The starting design was an antibody Fv modelled against a helix-turn-helix domain-containing protein from Actinomycetes. All structures and binding effects described here were predicted, not measured.

Target: MKTRGAERAQERAVLKAAYESGASIRALAAAHGHSYGYVHDALTETGTQLRGRGGPNNRNPVPPSQG

Starting design: VH: EVQLVQSGAEVKKPGSSVKVSCKASGGTFRNYDISWVRQAPGQGLEWMGVIFVLEGVTNYAQKFQGRVTITADESTSTAYMELSSLRSEDTAVYYCAREKPNSDEGGALLYWGQGTLVTVSS VL: NFMLTQPHSVSESPGKTVTISCTRSSGSIGKSDVQWYQQRPGSAPTTVIYDNNKRPSGVPDRFSGSIDSSSNSASLTISGLKTEDEADYYCQSEDLDTLNDVFGGGTKLTVL

Predicted starting complex, target first:
């Protein structure tokens, strides 16, 4: 782990906001240079409601956003 | 349903580049994550990279890093793969494939293009 | 990236059952979902199993997938084998550290 306490909290807020706006964990991991597990843990540990697996033809719905 | 139609076969000289197109129909293009996979004659499948179309983000296999560029054009619903500095070993059928819709747990290549033969010879 | 190892070839008679293995070299097979692709000669691959054990629409239920944590492997099972099942079969899984797709080396199924 290379992120310090305040920096980690800020990074996690950025990941959460992007995810809640529709980005996938895989895309965020690629964009930010992290593993899938890192982004997954960042989202779950910040209380983010995960969309889960998609179906063969459709993306899972984006959870309602509060801002 | 979802269809992926690729550009036609190409014959290239060593040292040149090739750009293969992959036009998608059906579904909403920006929801596609498009992978490129190649298969040399008599060989298995080899993953080259992916574009997450919605996010505009790419990820490449290390073997192709620096030689491959994957792009997408939403206005034409078309993905592209360009491979530079071609060598005879790059002779292969190149496939585009649509991954399972942009999901958290994915990577399944559910729909495949017909393939594009690229032959690299002097 | 880890490696996925498949037998080079398998064969079985029509009406019988065949199982194709896919063994992961490092890390748990259960860390990411396993897909299976069928490729008939001269054709593009098609997906027969995704997410370990799910079938796309149109794939018959005689195709099934499973995971075995004790052998660190996935399996594709084809029951009621038909001559049209003669093809190459590839397993695939994603390396979650690199986000690379990893393919097995492929298995040639011959239906005798």
């Amino acid at each position: 782990m290379k992120t310090r306490g305040a920096e980690r909290a800020q990074e996690r807020a950025v990941l959460k906001a992007a995810y809640e706006s529709g980005a996938s964990i895989r895309a965020l991991a690629a964009a930010h240079g992290h593993s899938y597990g890192y982004v997954h843990d960042a989202l779950t540990e910040t209380g983010t409601q995960l969309r889960g697996r998609g179906g063969p033809n459709n993306r899972n719905p984006v959870p309602p956003s509060q801002g | 349903e979802v269809q992926l139609v690729q550009s036609g076969a190409e014959v290239k000289k060593p040292g040149s580049s090739v750009k293969v197109s992959c036009k998608a129909s059906g579904g909403t293009f920006r929801n596609y994550d498009i992978s490129w996979v190649r298969q040399a004659p008599g060989q298995g499948l080899e993953w080259m990279g992916v574009i997450f179309v919605l996010e505009g983000v790419t990820n490449y296999a290390q073997k192709f890093q620096g030689r491959v560029t994957i792009t997408a054009d939403e206005s034409t619903s078309t993905a592209y793969m360009e491979l530079s500095s071609l060598r005879s070993e790059d002779t292969a059928v190149y496939y585009c494939a649509r991954e399972k819709p942009n999901s958290d747990e994915g990577g399944a290549l559910l729909y495949w293009g017909q393939g594009t033969l690229v032959t690299v010879s002097s | 990236n880890f490696m996925l190892t498949q037998p080079h070839s398998v064969s079985e008679s029509p009406g019988k059952t065949v199982t194709i293995s896919c063994t992961r070299s490092s890390g748990s097979i259960g860390k990411s979902d396993v897909q299976w692709y069928q490729q008939r000669p001269g054709s593009a691959p098609t997906t027969v199993i995704y997410d370990n054990n799910k079938r796309p629409s149109g794939v018959p239920d005689r195709f099934s997938g499973s995971i075995d944590s004790s052998s660190n492997s996935a399996s594709l099972t084809i029951s009621g084998l038909k001559t049209e099942d003669e093809a190459d079969y590839y397993c695939q899984s994603e390396d979650l550290d690199t986000l690379n797709d990893v393919f097995g080396g492929g298995t040639k199924l011959t239906v005798l």

H: and L: mark the binder's heavy and light chains, and unprefixed residues belong to the target. Numbering is sequential along each chain.

The binder sat over the target helix bearing Arg26, which formed salt bridges with H:Asp33, H:Glu99 and L:Glu94. From CDR-H2, H:Phe52 lay against Arg26 and Ala27, and H:Val57 against Ala30 and Ala31. CDR-H3 reached Tyr19 and the loop from Arg51 to Arg53, while CDR-L3 met Tyr36.

## Round 1: H:Asp33

H:Asp33 to Leu was predicted to be detrimental to binding relative to the starting design. Leucine could not keep the salt bridge to Arg26, a plausible cost, but the variant could not be placed reliably enough to read its contacts.

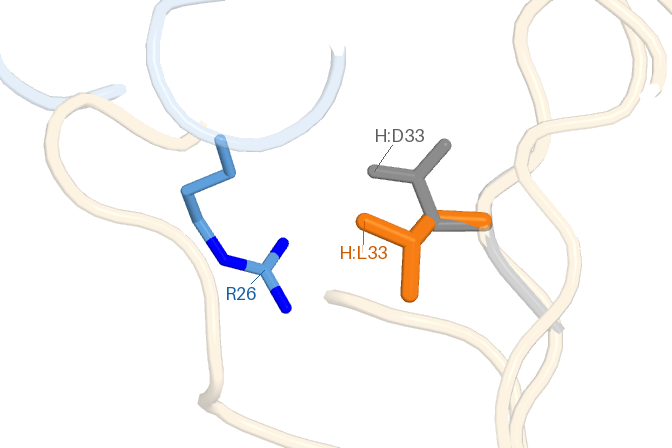
H:Asp33 to Leu, overlaid on the earlier pose near Arg26, with the old side chain gray, the new one orange and the target blue. Throughout, dashed lines are the polar contacts of just the one model drawn; some don't hold up in repeat predictions, and the text doesn't count them.

## Round 2: H:Val57

The H:Val57 to Leu variant showed far poorer predicted binding. Valine had rested against Ala30 and Ala31. The longer leucine may have crowded that helix face, although its pose was too uncertain to tell.

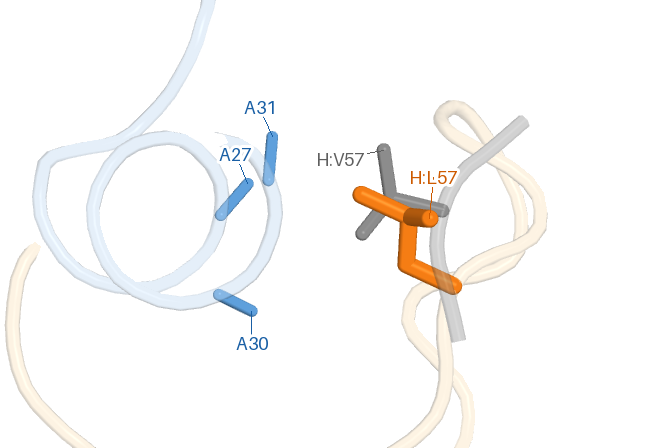
H:Val57 to Leu, with Ala27, Ala30 and Ala31.

## Round 3: H:Leu110

H:Leu110 to Arg made little difference to modelled binding. Neither residue held a steady contact with the target. A salt bridge appeared elsewhere, between L:Asp51 and Arg53, without evident benefit, and the swap was dropped.

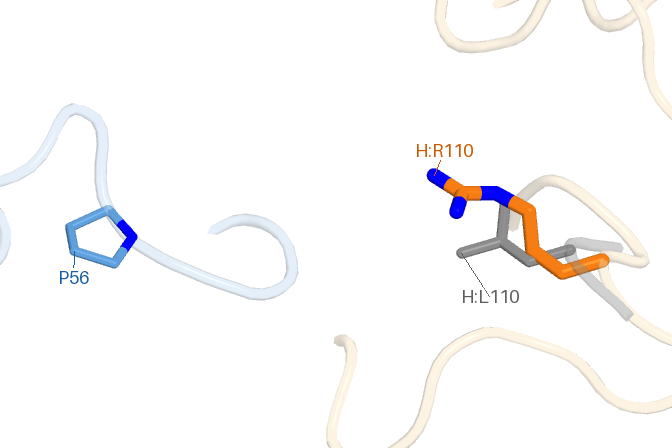
H:Leu110 to Arg, with Pro56.

## Round 4: H:Asp33

According to the prediction, the H:Asp33 to Tyr variant bound worse than the incumbent, still the starting design. Tyrosine hydrogen-bonded to Ser24 and Arg59 but gave up the Arg26 salt bridge, and H:Glu55 lost its hold on Ala23 and Ser24. Together with the leucine result, this suggested that the negative charge mattered.

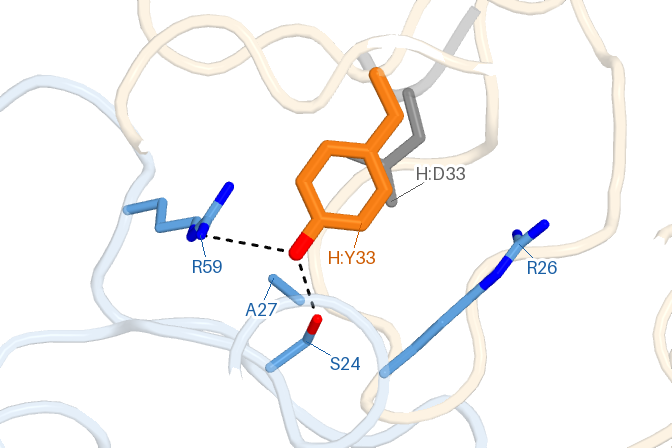
H:Asp33 to Tyr, with Ser24, Arg26 and Arg59.

## Round 5: H:Asn31

H:Asn31 to Trp was expected to leave the complex about as stable as before. Asparagine had only grazed Arg59, whereas tryptophan lay against Asn60 and Pro61. Added contact near the end of the target chain seemed worth little, and the swap was not kept.

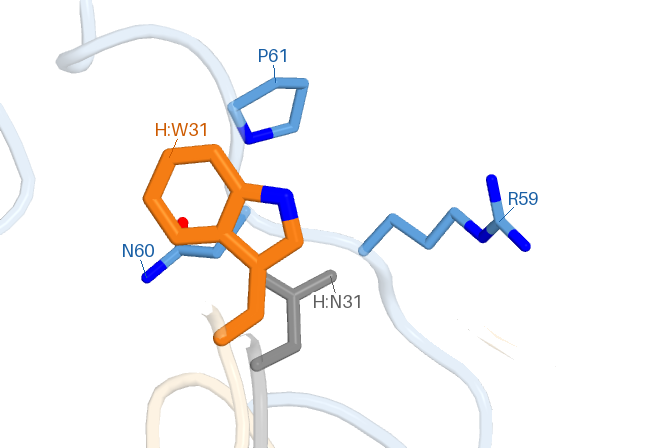
H:Asn31 to Trp, with Arg59, Asn60 and Pro61.

## Round 6: H:Asp104

With H:Asp104 to Tyr, computed affinity roughly matched that of the incumbent, which stayed. Aspartate had hydrogen-bonded to Tyr19, Tyr36, Arg51 and Gly52. In a shifted pose, tyrosine instead packed against Ile25, Leu50, Arg51 and Gly52, perhaps offsetting the lost bonds.

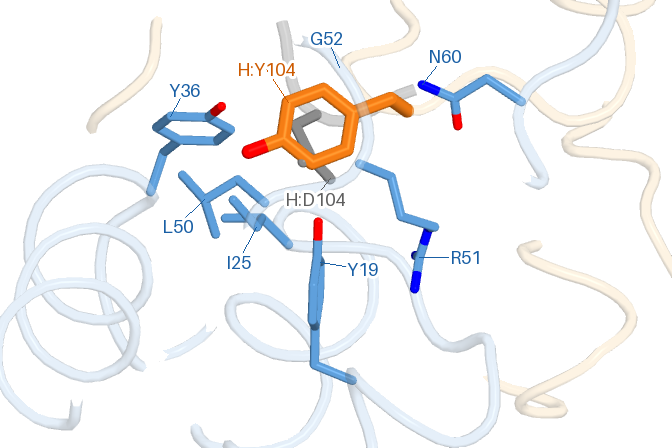
H:Asp104 to Tyr, with Tyr19, Ile25, Leu50, Arg51 and Gly52.

## Round 7: H:Leu54

H:Leu54 to Arg was predicted to benefit binding, and the variant became the incumbent. Leucine had only brushed Gly22 and Arg59. Arginine settled against Gly22 and hydrogen-bonded to the Ser21 backbone. Its long reach and polar tip probably suited this helix end, where backbone carbonyls tend to be exposed.

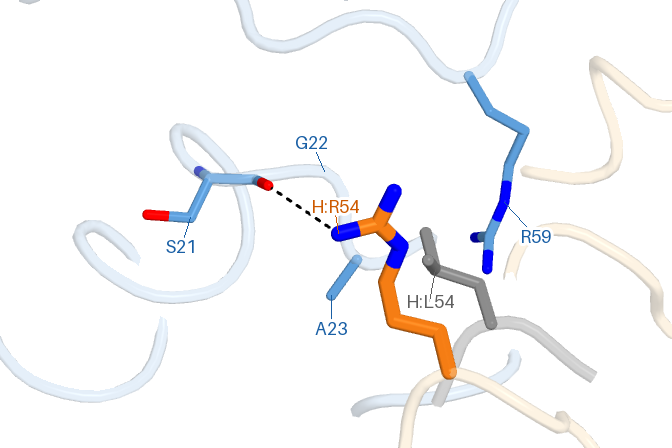
H:Leu54 to Arg, with Ser21, Gly22 and Arg59.

## Round 8: H:Asn102 and L:Glu94

The variant combining H:Asn102 to Gly with L:Glu94 to Ile showed better predicted binding, and both swaps were carried forward. Asparagine had skimmed the target loop around Gly52, whereas the glycine backbone hydrogen-bonded to Arg51. Isoleucine kept the packing against Arg26 without the salt bridge.

The pose moved, and H:Asp104 gained backbone-to-backbone bonds with Ile25, Arg26 and Gly52, while it and L:Leu96 lost their bonds to Tyr36. Glycine's flexibility may have let CDR-H3 reseat, but neither swap was tested alone.

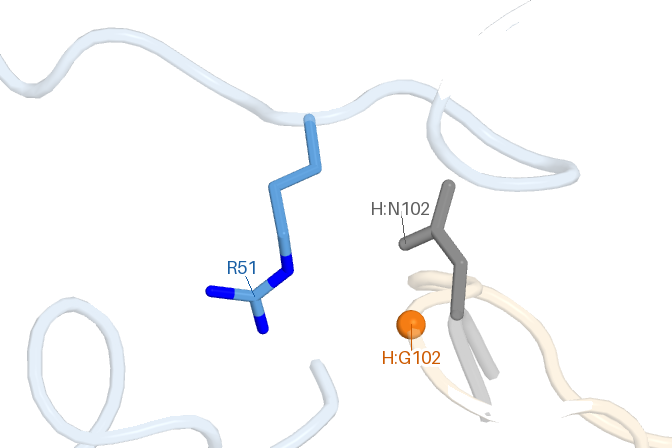
H:Asn102 to Gly near Arg51, with the old binder overlaid on the new pose.

## Round 9: L:Ser57

L:Ser57 to Val left modelled binding essentially the same and was not kept. Its contact moved from Pro63 to Val62, while L:Ile94 lost its packing against Arg26. The target's tail again appeared to offer little.

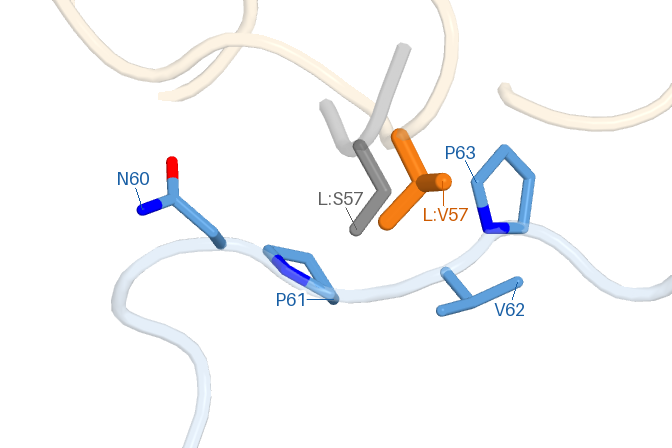
L:Ser57 to Val, with Val62 and Pro63.

## Round 10: H:Ser103

According to the prediction, the H:Ser103 to Asp variant bound worse than the incumbent. Serine had sat against Gly54, but aspartate made only glancing contacts in an altered pose. Neighbouring CDR-H3 residues lost hydrogen bonds to the Arg53 and Gly54 backbone. Another acid beside H:Asp104 and H:Glu105 may have unsettled the loop.

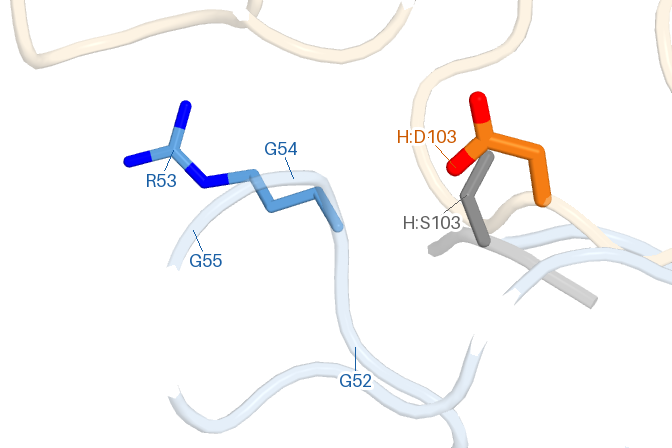
H:Ser103 to Asp, with Gly52, Arg53 and Gly54.

## Round 11: H:Glu55

H:Glu55 to Phe was expected to strengthen the complex, and it joined the incumbent. By this stage glutamate touched only Ala27, whereas phenylalanine spread across Ala23, Ala27, Leu28 and Ala31. This nonpolar patch probably suited an aromatic ring better than a charge. The pose also shifted, with the H:Ser103 backbone bonding to Arg51 and H:Glu105 replacing H:Asp104 as the backbone partner of Arg26.

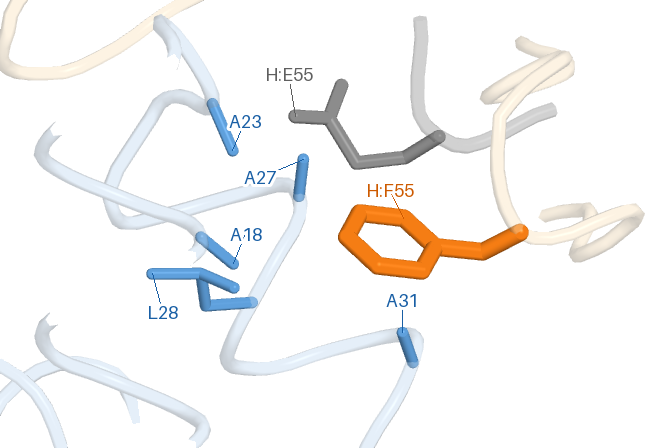
H:Glu55 to Phe, with Ala23, Ala27, Leu28 and Ala31.

## Round 12: L:Ile94

With L:Ile94 to Gly, computed affinity fell far below the incumbent's. Removing the side chain ended its packing against Arg26. The binder moved, losing CDR-H3 backbone bonds to Ile25, Arg26 and Arg51, and new CDR-H1 contacts did not compensate. Isoleucine may have braced the wider interface.

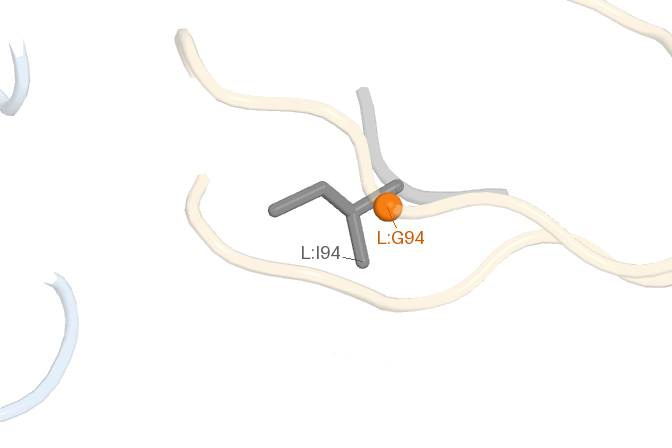
L:Ile94 to Gly, with the old binder overlaid on the new pose.

## Round 13: H:Glu99

H:Glu99 to Trp was predicted to harm binding relative to the incumbent. Tryptophan lay against Arg26 where glutamate had formed a salt bridge, and the changed pose drew L:Leu99 off Ala30. Packing was apparently a poor substitute for charge pairing here.

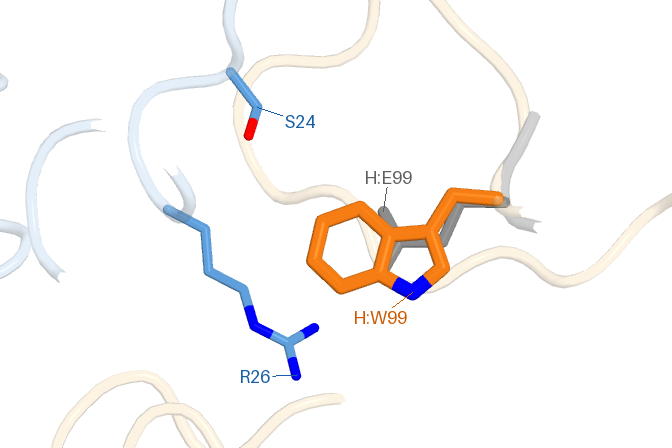
H:Glu99 to Trp near Ser24 and Arg26, with the old binder overlaid on the new pose.

## Round 14: H:Phe52

The H:Phe52 to Gln variant showed much poorer predicted binding. The ring had covered Arg26, Ala27 and Ala30, but glutamine, in a shifted pose, reached only Ala27. A smaller, polar side chain probably could not bury this helix face as well.

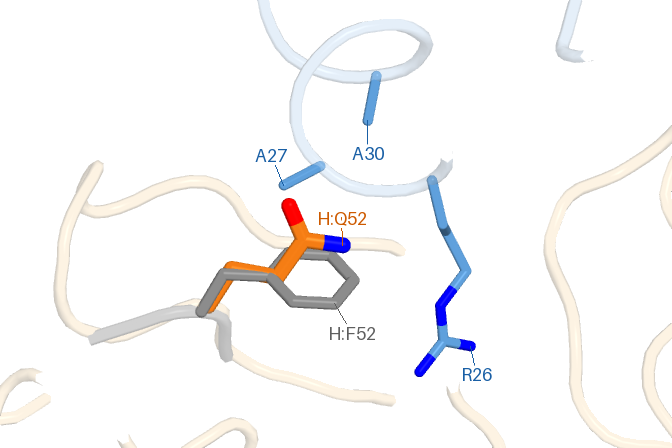
H:Phe52 to Gln near Arg26, Ala27 and Ala30, with the old binder overlaid on the new pose.

## Round 15: H:Glu105 and L:Ile94

H:Glu105 to Thr together with L:Ile94 to Gln made modelled binding far weaker. Threonine exchanged the backbone bond to Arg26 and the packing against Tyr36 for a backbone bond to Tyr36. Glutamine scarcely reached Arg26, and the displaced CDR-H3 also lost bonds to Ile25 and Arg51. A looser grip on Arg26 was a plausible cause, though neither swap could be singled out.

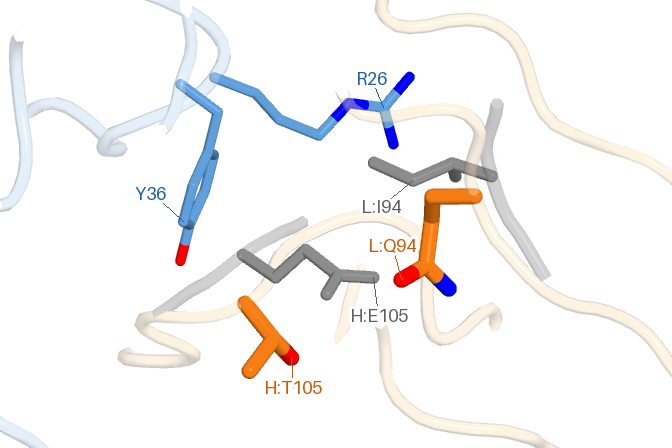
H:Glu105 to Thr and L:Ile94 to Gln near Arg26 and Tyr36, with the old binder overlaid on the new pose.

## Round 16: H:Val57

H:Val57 to Leu, now made on the updated incumbent, bound worse according to the prediction. Leucine kept the contact with Ala31 but lost Ala30. As in round 2, the compact valine seemed to fit these alanines better.

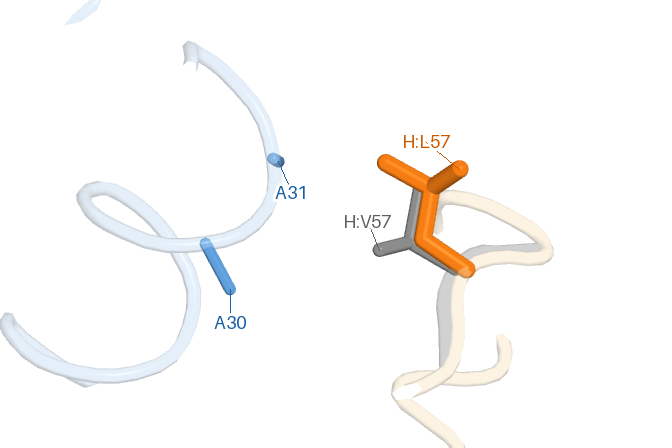
H:Val57 to Leu near Ala30 and Ala31, with the old binder overlaid on the new pose.

## Round 17: L:Ile94 and L:Asp101

L:Ile94 to Leu with L:Asp101 to Lys was expected to weaken the complex. Leucine still lay against Arg26, but lysine put a positive charge beside that arginine where aspartate had formed a salt bridge. The pose shifted and CDR-H3 bonds rearranged. Repulsion was a likely contributor, although the swaps were not tested separately.

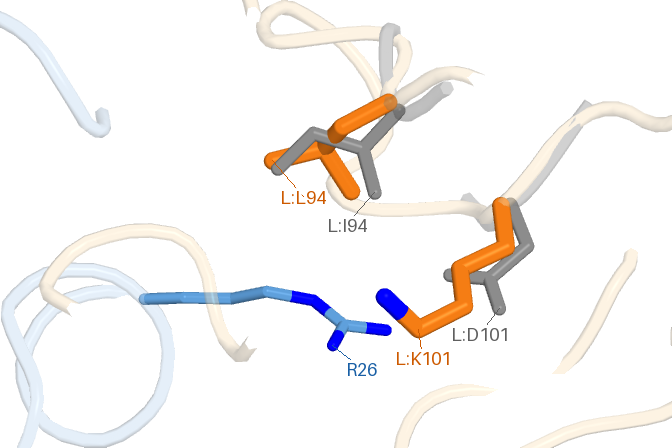
L:Ile94 to Leu and L:Asp101 to Lys near Arg26, with the old binder overlaid on the new pose.

## The resulting design

The best design was the incumbent from round 11, predicted to bind far better than the start and with a confidently modelled interface. It carried H:Leu54 to Arg, H:Glu55 to Phe, H:Asn102 to Gly and L:Glu94 to Ile.

Final design: VH: EVQLVQSGAEVKKPGSSVKVSCKASGGTFRNYDISWVRQAPGQGLEWMGVIFVRFGVTNYAQKFQGRVTITADESTSTAYMELSSLRSEDTAVYYCAREKPGSDEGGALLYWGQGTLVTVSS VL: NFMLTQPHSVSESPGKTVTISCTRSSGSIGKSDVQWYQQRPGSAPTTVIYDNNKRPSGVPDRFSGSIDSSSNSASLTISGLKTEDEADYYCQSIDLDTLNDVFGGGTKLTVL

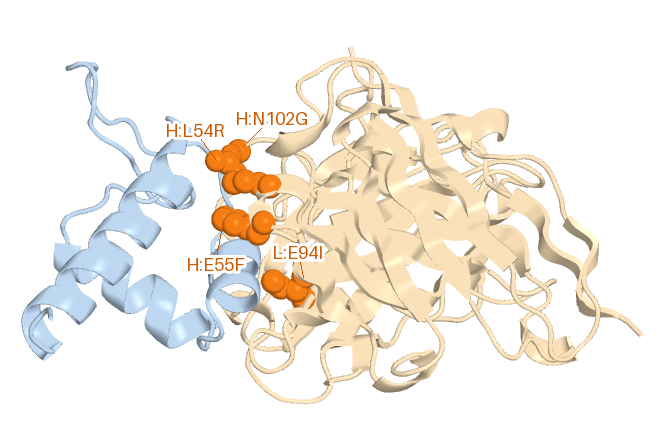
The final complex, with the target pale blue, the binder pale orange and the changed side chains as orange spheres.

## What the target wanted

The predictions favored surrounding Arg26 with both charge and nonpolar surface: acids at H:Glu99 and L:Asp101, and packing from H:Phe52, L:Ile94 and L:Leu99. Aspartate was also preferred at H:Asp33, though it was tested only in the starting design.

On the alanine-rich helix face, they favored aromatic rings at H:Phe52 and H:Phe55 and a compact side chain at H:Val57, with a long hydrogen-bond donor at H:Arg54 reaching Ser21. From H:Gly102 to H:Glu105, CDR-H3 bonded to Ile25, Arg26 and Arg51 through its backbone, apparently helped by the small H:Gly102 and H:Ser103.

The predictions argued against replacing H:Asp33 or H:Glu99 with uncharged bulk, lengthening H:Val57, making H:Phe52 polar, stripping the L:Ile94 side chain or adding an acid at H:Ser103. Positive charge beside Arg26 was probably unfavorable too, and swaps facing the target's tail brought no predicted gain.